Mutating a nanobody against a Pseudomonas MoaD family protein

The target is a MoaD family protein from Pseudomonas: MNIKLSGNLARFMGYAREMSIDVEPQDTVKSVILKIISLHPDLRAVVLDGQGQVKKSFLVSLNGEKLSVDSLDVNVNNHDELDVFTAIAGG

The starting nanobody, numbered sequentially along its chain: QWQLVESGGGLVQAGGSLRLSCTASGFTVSRLNKGWYRQTAGNEREWVAFIKSDGETGYADSVEGRFTISRDNAKNTVYLQMNSLKPEDTAVYYCAASIPDIERNLFHIYWGQGTPVTVSS

Computed backbone of the complex, before any changes:
């Protein structure tokens, strides 16, 4: 499964814009986000709020379809593409 | 191919100690971001400890002061020393690593299969 990180998130990745992970049968969008950010503590602090939820300022898209950050319990497979965007302020 | 193998789990009484090991196999495991995570049935995987490529470490509040992460690069191994264990530490413990792929501008995220730890009261 490929995960693209766009907007201000890219600066925490040293110009890398993607992560790749093999998903397990029980994985969801949320569990994959948690797995990929947990090895990058600077990124984790930016993406999650104090309750461990994806901040509402982020946009999440699975295979081109927007998901609410409150509804990330959608199952995924290794063929999926996930995009995580910041709300971009200014230019 | 990268592979991470956890070991050292088992059954221990509360107040006891265990040391978990995570050994990488494949090519050289240099200074990578690595971490330990744990999961109970029906719950999300919880962060326990990390060690960054530069050697910086961090711990979850629930384990700070009791657990220690360390690394032995000559053995391609990361350790989690768990002291003063409590029943709430019961979980499957996973090792993970983030491996850069400069040519493809991405990180590959690898997780081990997990090693179960049970702490009885």
């Amino acid at each position: 499964m490929n995960i693209k990180l766009s907007g201000n998130l890219a600066r925490f990745m040293g110009y890398a814009r993607e992560m790749s992970i093999d998903v397990e049968p029980q994985d969801t969008v949320k569990s994959v986000i948690l797995k990929i950010i947990s090895l990058h503590p600077d990124l984790r602090a930016v993406v999650l709020d104090g309750q461990g939820q994806v901040k509402k300022s982020f946009l999440v898209s699975l295979n081109g379809e927007k998901l609410s950050v409150d509804s990330l319990d959608v199952n995924v497979n290794n063929h999926d593409e996930l995009d995580v965007f910041t709300a971009i302020a200014g230019g | 191919q990268w592979q991470l193998v956890e070991s050292g789990g088992g059954l221990v009484q509360a107040g006891g100690s265990l040391r978990l090991s995570c050994t990488a196999s494949g090519f050289t495991v240099s200074r990578l971001n690595k971490g330990w995570y744990r999961q109970t049935a029906g719950n999300e995987r919880e962060w326990v400890a990390f060690i960054k490529s530069d050697g910086e470490t961090g711990y979850a509040d629930s384990v700070e002061g009791r657990f220690t992460i360390s690394r032995d690069n000559a053995k391609n191994t990361v350790y989690l020393q768990m002291n003063s264990l409590k029943p709430e530490d019961t979980a499957v413990y996973y090792c993970a690593a983030s491996i850069p792929d400069i040519e493809r501008n991405l990180f590959h995220i690898y997780w081990g299969q997990g090693t179960p730890v049970t702490v009885s009261s």

All structures here are modelled, so every effect on binding is a prediction rather than a measurement.

What does F50Y/S98G/L106D do to the starting nanobody, our first reference? Prediction: it makes a much poorer predicted binder, with no reliable pose. In the reference, Phe50 rests on target Pro41, Ser98 hydrogen-bonds to target His40, and Leu106 lies against target Glu18. Glycine removes the hydroxyl and aspartate may repel Glu18, but these effects cannot be separated.

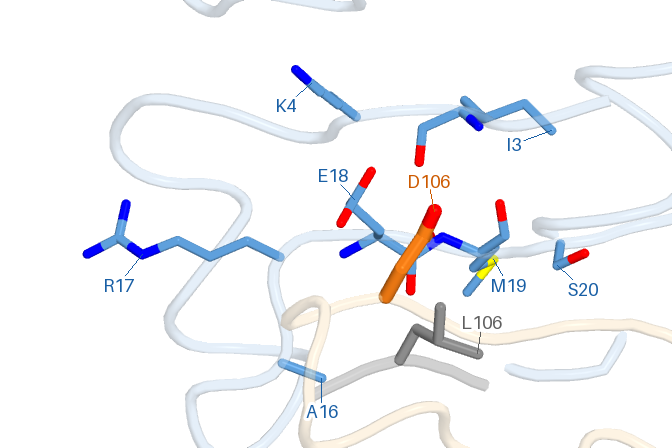
L106D overlaid on the reference pose, with the old side chain gray, the new one orange, and target residues including Glu18 and Ser20 blue. Dashes in these pictures mark polar contacts in a single prediction; the text follows the consensus of the predictions, so the two can differ.

How does P100L/F107I fare in the CDR3 loop? Prediction: this is a poorer predicted binder. The nanobody's Pro100 has no lasting contact, while Phe107 touches target Met13, Ala16 and His40 and pairs its backbone with target Glu18 and Ser20. The variant's placement is uncertain, so its contacts cannot tell us which mutation matters.

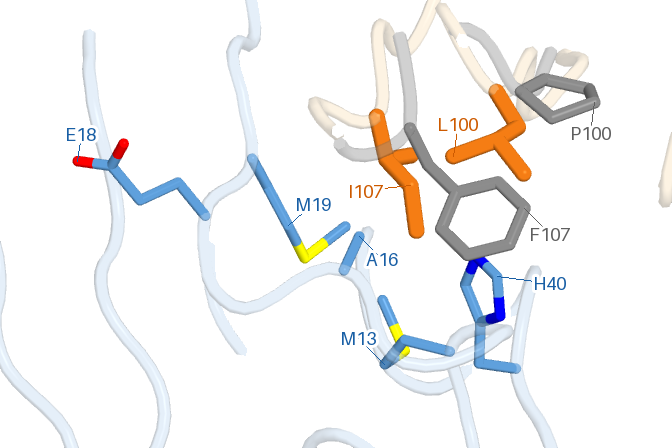
F107I and P100L near target Met13, Ala16 and His40.

What about G35N/F107Y? Prediction: the result is a far poorer predicted binder, without a dependable pose. The nanobody's Gly35 only grazes target Leu39. Asparagine might crowd that spot, or tyrosine's hydroxyl might suit the greasy surface of target Met13 and Ala16 badly.

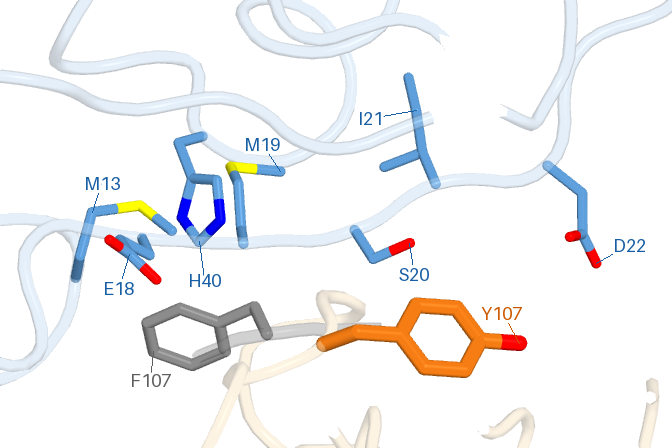
F107Y among target Met13, Met19 and His40.

Does L32S/L106I change anything? Prediction: it gives a better predicted binder, which becomes the reference. Nanobody position 32 makes no consistent contact before or after. Where Leu106 touches only target Glu18, Ile106 also reaches Met19 and Ser20. Isoleucine branches close to the backbone and favors an extended chain, which plausibly suits lying along this target strand, although L32S may contribute too.

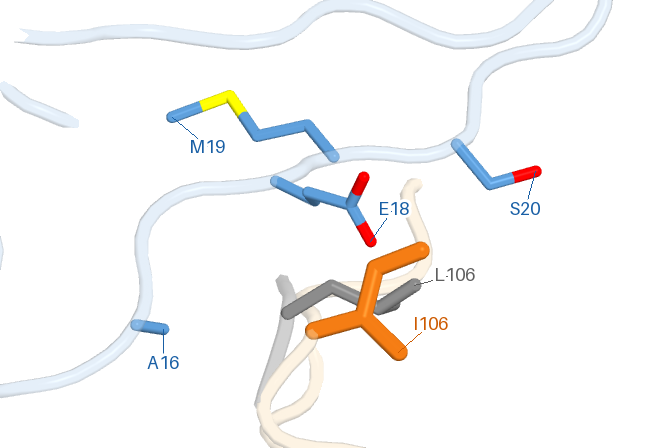
L106I beside target Glu18, Met19 and Ser20.

What happens with P100F/I102R/F107I? Prediction: the variant is a better predicted binder, and all three mutations carry forward. Phe100 gains a contact with target Ala16, while Arg102 stays clear of the interface. Ile107 keeps the backbone pairing and trades target His40 for Met19, and the nanobody's Asn105 loses a hydrogen bond to target Tyr15. Since F107I fares worse alongside P100L, its value may depend on context, perhaps on having a ring at position 100 to share the hydrophobic patch.

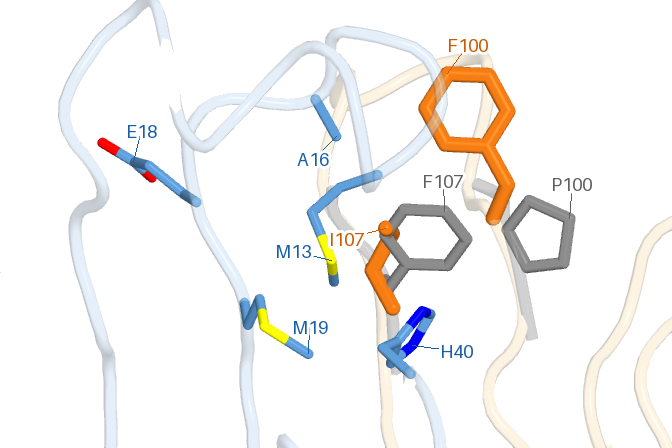
F107I and P100F with target Met13, Ala16 and Met19.

Where does K52T/S98N/I107T lead? Prediction: to a much poorer predicted binder that cannot be placed with confidence. In the reference, Lys52 forms a salt bridge with target Asp42, Ser98 bonds to target His40, and Ile107 sits among nonpolar side chains. Losing the charge and making position 107 more polar are both plausible costs.

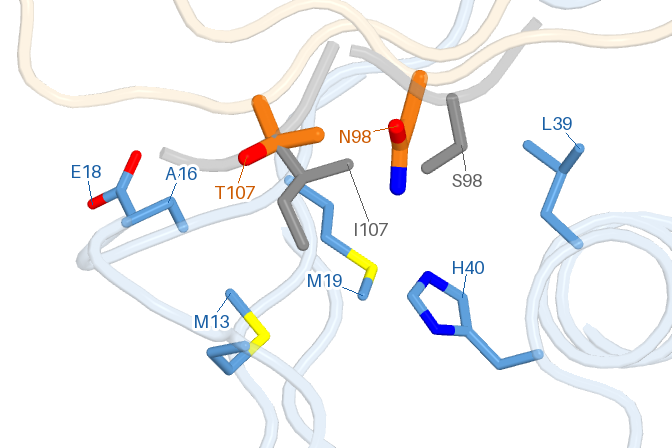
I107T and S98N near target Met19, Leu39 and His40.

And N33E/K34R/I109A? Prediction: this step yields a far poorer predicted binder, with no clear pose. The nanobody's Asn33 hydrogen-bonds to the backbone of target Leu39, which Lys34 merely brushes. Its Ile109 nestles among target Met19, Ile21, Ile36 and Leu39, a hydrophobic space that alanine is probably too small to fill.

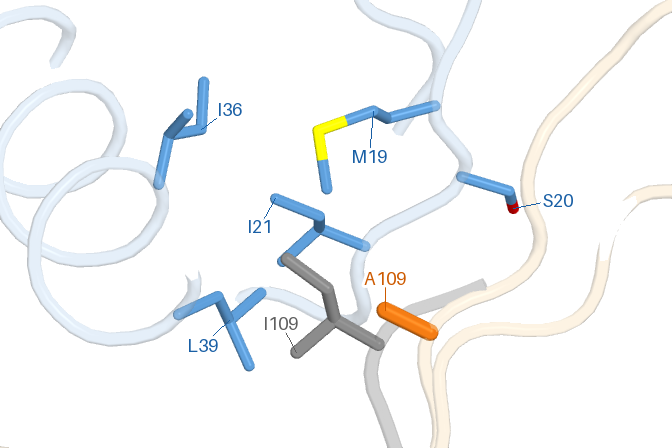
I109A among target Met19, Ile21, Ile36 and Leu39.

What is the effect of N105R/I106V? Prediction: we get a better predicted binder and a new reference. Asn105 only skims the target, whereas Arg105 hydrogen-bonds to the backbone of target Tyr15 and pairs its own backbone with target Arg17. Val106 keeps the contact with target Glu18. The added bonds may outweigh the lost packing between the nanobody's Tyr37 and target Ser38.

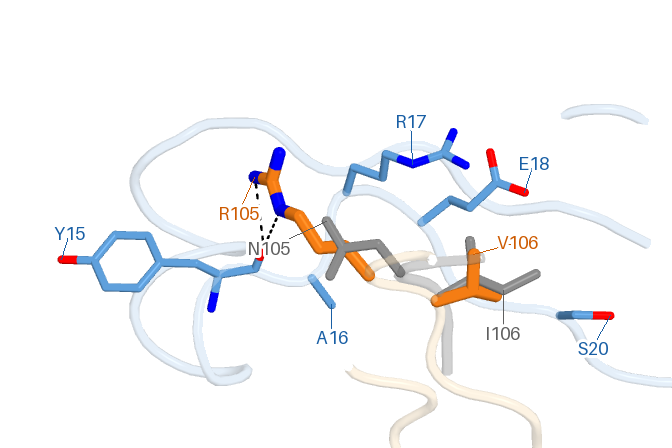
N105R and I106V beside target Tyr15, Arg17 and Glu18.

How does N33H/F50R/R105K compare? Prediction: it is a poorer predicted binder. His33 leans on target His40 but gives up the hydrogen bond to Leu39, and Lys105 keeps the pairing with target Arg17 but not the bond to Tyr15. Arg50 gains a bond to the backbone of target Ser38 as the nanobody's Tyr37 loses its bond to that residue. The new contacts apparently do not repay the losses.

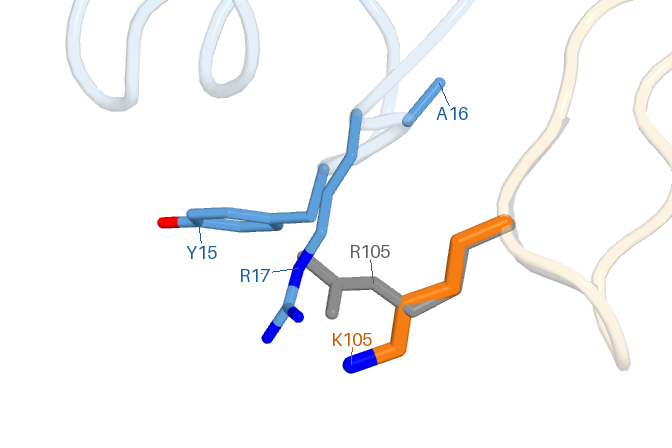
R105K near target Tyr15, Ala16 and Arg17.

What comes of G58S/S98D/R105N? Prediction: a poorer predicted binder again. Nanobody position 58 remains out of contact. Asp98 still hydrogen-bonds to target His40 but no longer packs against it, and Asn105 lacks the bond to target Tyr15. The nanobody's Asn33 also lets go of target Leu39 and its Tyr37 rearranges its bonds, suggesting a less favorable seat on the target helix.

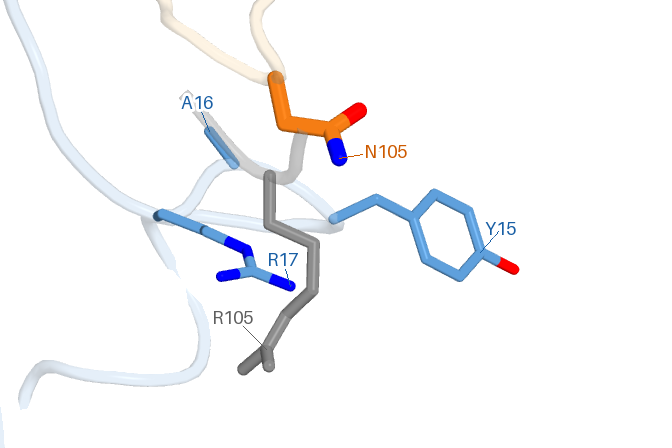
R105N with target Tyr15, Ala16 and Arg17.

What if the mutations are N33G/F50W/I109R? Prediction: the design is a much poorer predicted binder, and its pose is unresolved. Gly33 has no side chain to bond with target Leu39, Trp50 adds bulk at target Pro41, and Arg109 brings a charge to the site lined by target Met19, Ile21 and Leu39. Any of these could be responsible.

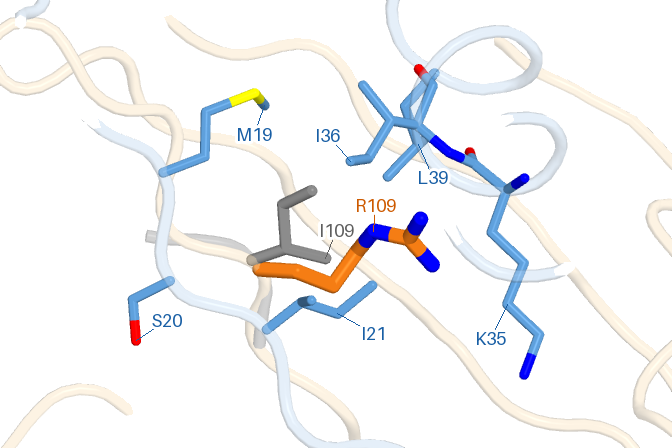
I109R overlaid on the reference pose, near target Met19, Ile21 and Leu39.

How about K34M/R105G/H108T? Prediction: this better predicted binder takes over as the reference. Met34 and Thr108, like their predecessors, only graze target Leu39 and Ser20 respectively. Gly105 keeps the backbone pairing with target Arg17 but drops the bond to Tyr15, against which the nanobody's Phe100 now rests. Other contacts fade, including Ile107 with target Met13 and Ile109 with target Met19, so the contacts do not readily explain the gain.

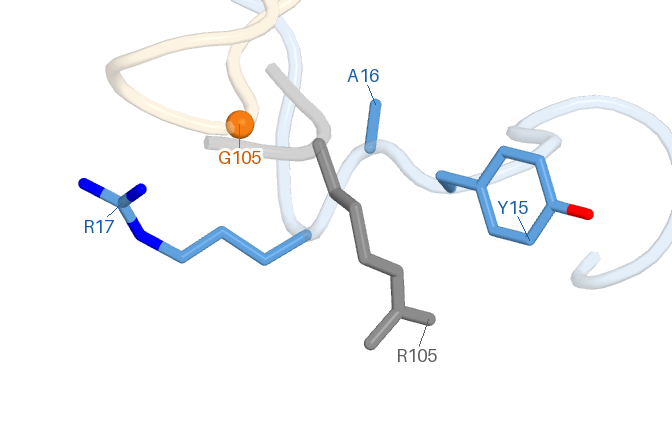
R105G beside target Tyr15, Ala16 and Arg17.

What does N33E/I107H bring? Prediction: a far poorer predicted binder, lacking a trustworthy pose. Unlike Asn33, glutamate cannot donate a side-chain hydrogen bond to the backbone of target Leu39. Histidine puts a polar ring where Ile107 meets target Ala16 and Met19. Either mismatch could account for the drop.

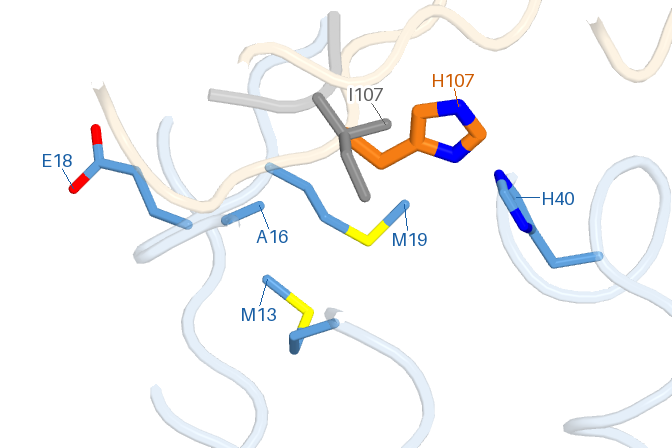
I107H overlaid on the reference pose, near target Met13, Ala16 and Met19.

How does T108L/I109E turn out? Prediction: it is a much poorer predicted binder, with no settled placement. The nanobody's Thr108 hardly meets the target, while Ile109 presses on target Ile21 and Leu39. Burying a carboxylate there seems the likelier problem, though this step does not isolate it.

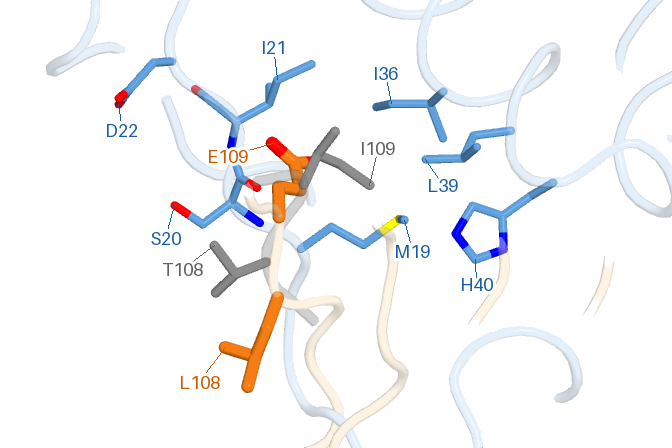
I109E and T108L overlaid on the reference pose, near target Ser20, Ile21 and Leu39.

What follows from R102E/V106I/I107W? Prediction: the variant is a far poorer predicted binder. Glu102 stays out of contact and Ile106 still touches target Glu18. Trp107 reaches target Met13, Met19 and His40, even bonding to the Met13 backbone, but the nanobody's Arg104 and Gly105 lose their backbone bonds to target Arg17. The large ring may make its contacts at the expense of the neighboring loop.

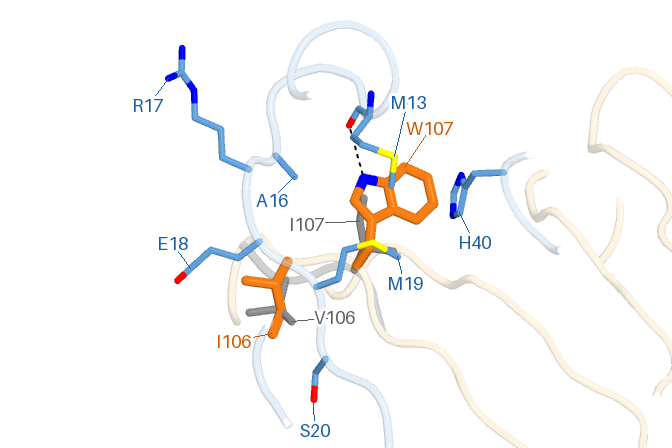
I107W and V106I among target Met13, Arg17, Glu18 and Met19.

Does K52V/G105Y/I109E shift the picture? Prediction: it produces a much poorer predicted binder whose pose is uncertain. Val52 cannot form the salt bridge to target Asp42, and Tyr105 adds bulk beside target Arg17. Glu109 again brings a charge toward target Ile21 and Leu39, consistent with a preference for hydrophobic residues there.

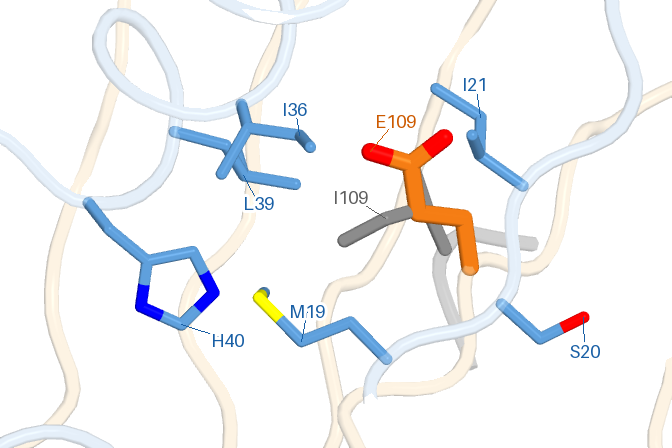
I109E overlaid on the reference pose, near target Ile21, Ile36 and Leu39.

What about G35I/K52R/A96T? Prediction: this is a far poorer predicted binder, with no reliable placement. The nanobody's small Gly35 and Ala96 both lightly touch target Leu39, so branched replacements may crowd it. Arg52 preserves the positive charge, though perhaps not the geometry of lysine's bridge to target Asp42.

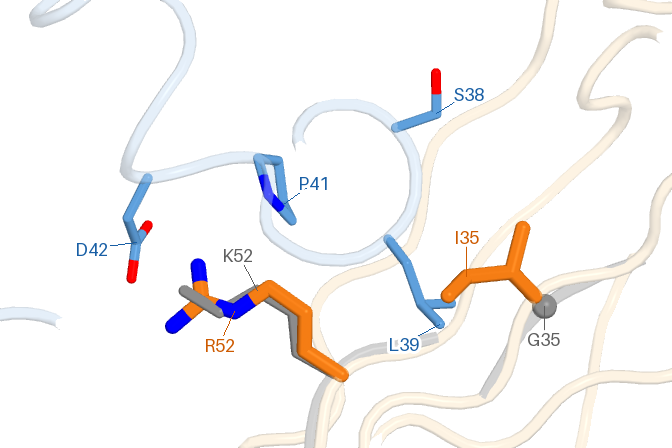
K52R and G35I overlaid on the reference pose, near target Leu39, Pro41 and Asp42.

How does A96F/R104D fare? Prediction: it makes a much poorer predicted binder, without a convincing pose. Phe96 puts a large ring where alanine just reaches target Leu39, which suggests crowding again. The nanobody's Arg104 bonds to target Arg17 through its backbone, so any effect of aspartate there is harder to read.

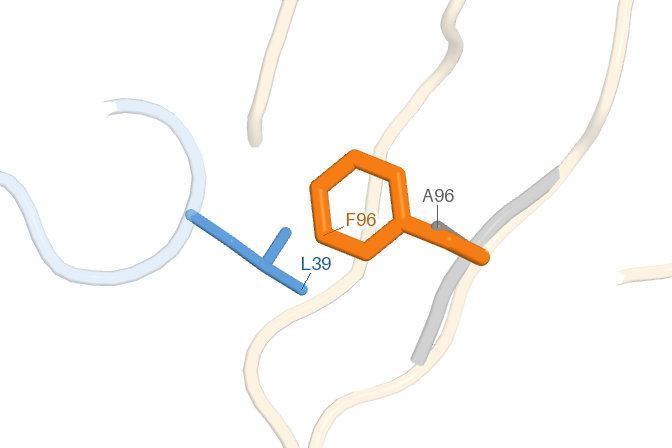
A96F overlaid on the reference pose, beside target Leu39.

What happens with K52R/V106E/I107V? Prediction: the outcome is a far poorer predicted binder with an undetermined pose. Glu106 would sit against the like-charged target Glu18, echoing L106D. Val107 offers less surface to target Ala16 and Met19, and Arg52 may alter the bridge to target Asp42, so the cause could be shared.

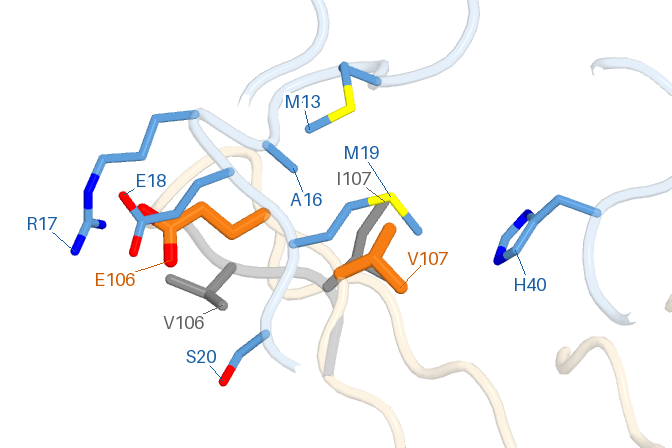
I107V and V106E overlaid on the reference pose, near target Ala16, Glu18 and Met19.

The top-ranked design is the reference left by K34M/R105G/H108T. It differs from the start by L32S/K34M/P100F/I102R/N105G/L106V/F107I/H108T and is a far better predicted binder, with a confidently modelled interface.

Its sequence is: QWQLVESGGGLVQAGGSLRLSCTASGFTVSRSNMGWYRQTAGNEREWVAFIKSDGETGYADSVEGRFTISRDNAKNTVYLQMNSLKPEDTAVYYCAASIFDRERGVITIYWGQGTPVTVSS

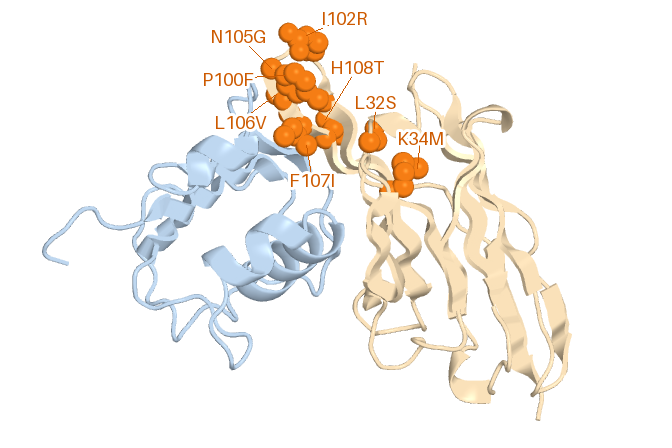
The whole final complex, with the target pale blue, the nanobody pale orange, and side chains that differ from the start as orange spheres.

Against this target, the predictions favor a CDR3 that runs along an exposed strand, with nanobody positions 105, 107 and 109 pairing their backbones with target Arg17, Glu18 and Ser20. Glycine suffices at 105. The favored side chains are branched and hydrophobic: valine or isoleucine at 106, isoleucine at 107 against target Ala16 and Met19, and isoleucine at 109 against target Ile21 and Leu39. Nearby, the nanobody's Phe100 covers target Tyr15 and Ala16.

Around the target's helices, the predictions favor keeping the nanobody's compact polar Asn33 and Ser98 to bond with target Leu39 and His40, its aromatic Phe50 on target Pro41, and its positive Lys52 opposite target Asp42. They disfavor designs with an acid at 106, a polar residue or tryptophan at 107, a charged or tiny residue at 109, or added bulk at 35 and 96. Because every step combines mutations, each of these preferences is an inference from the pattern across variants.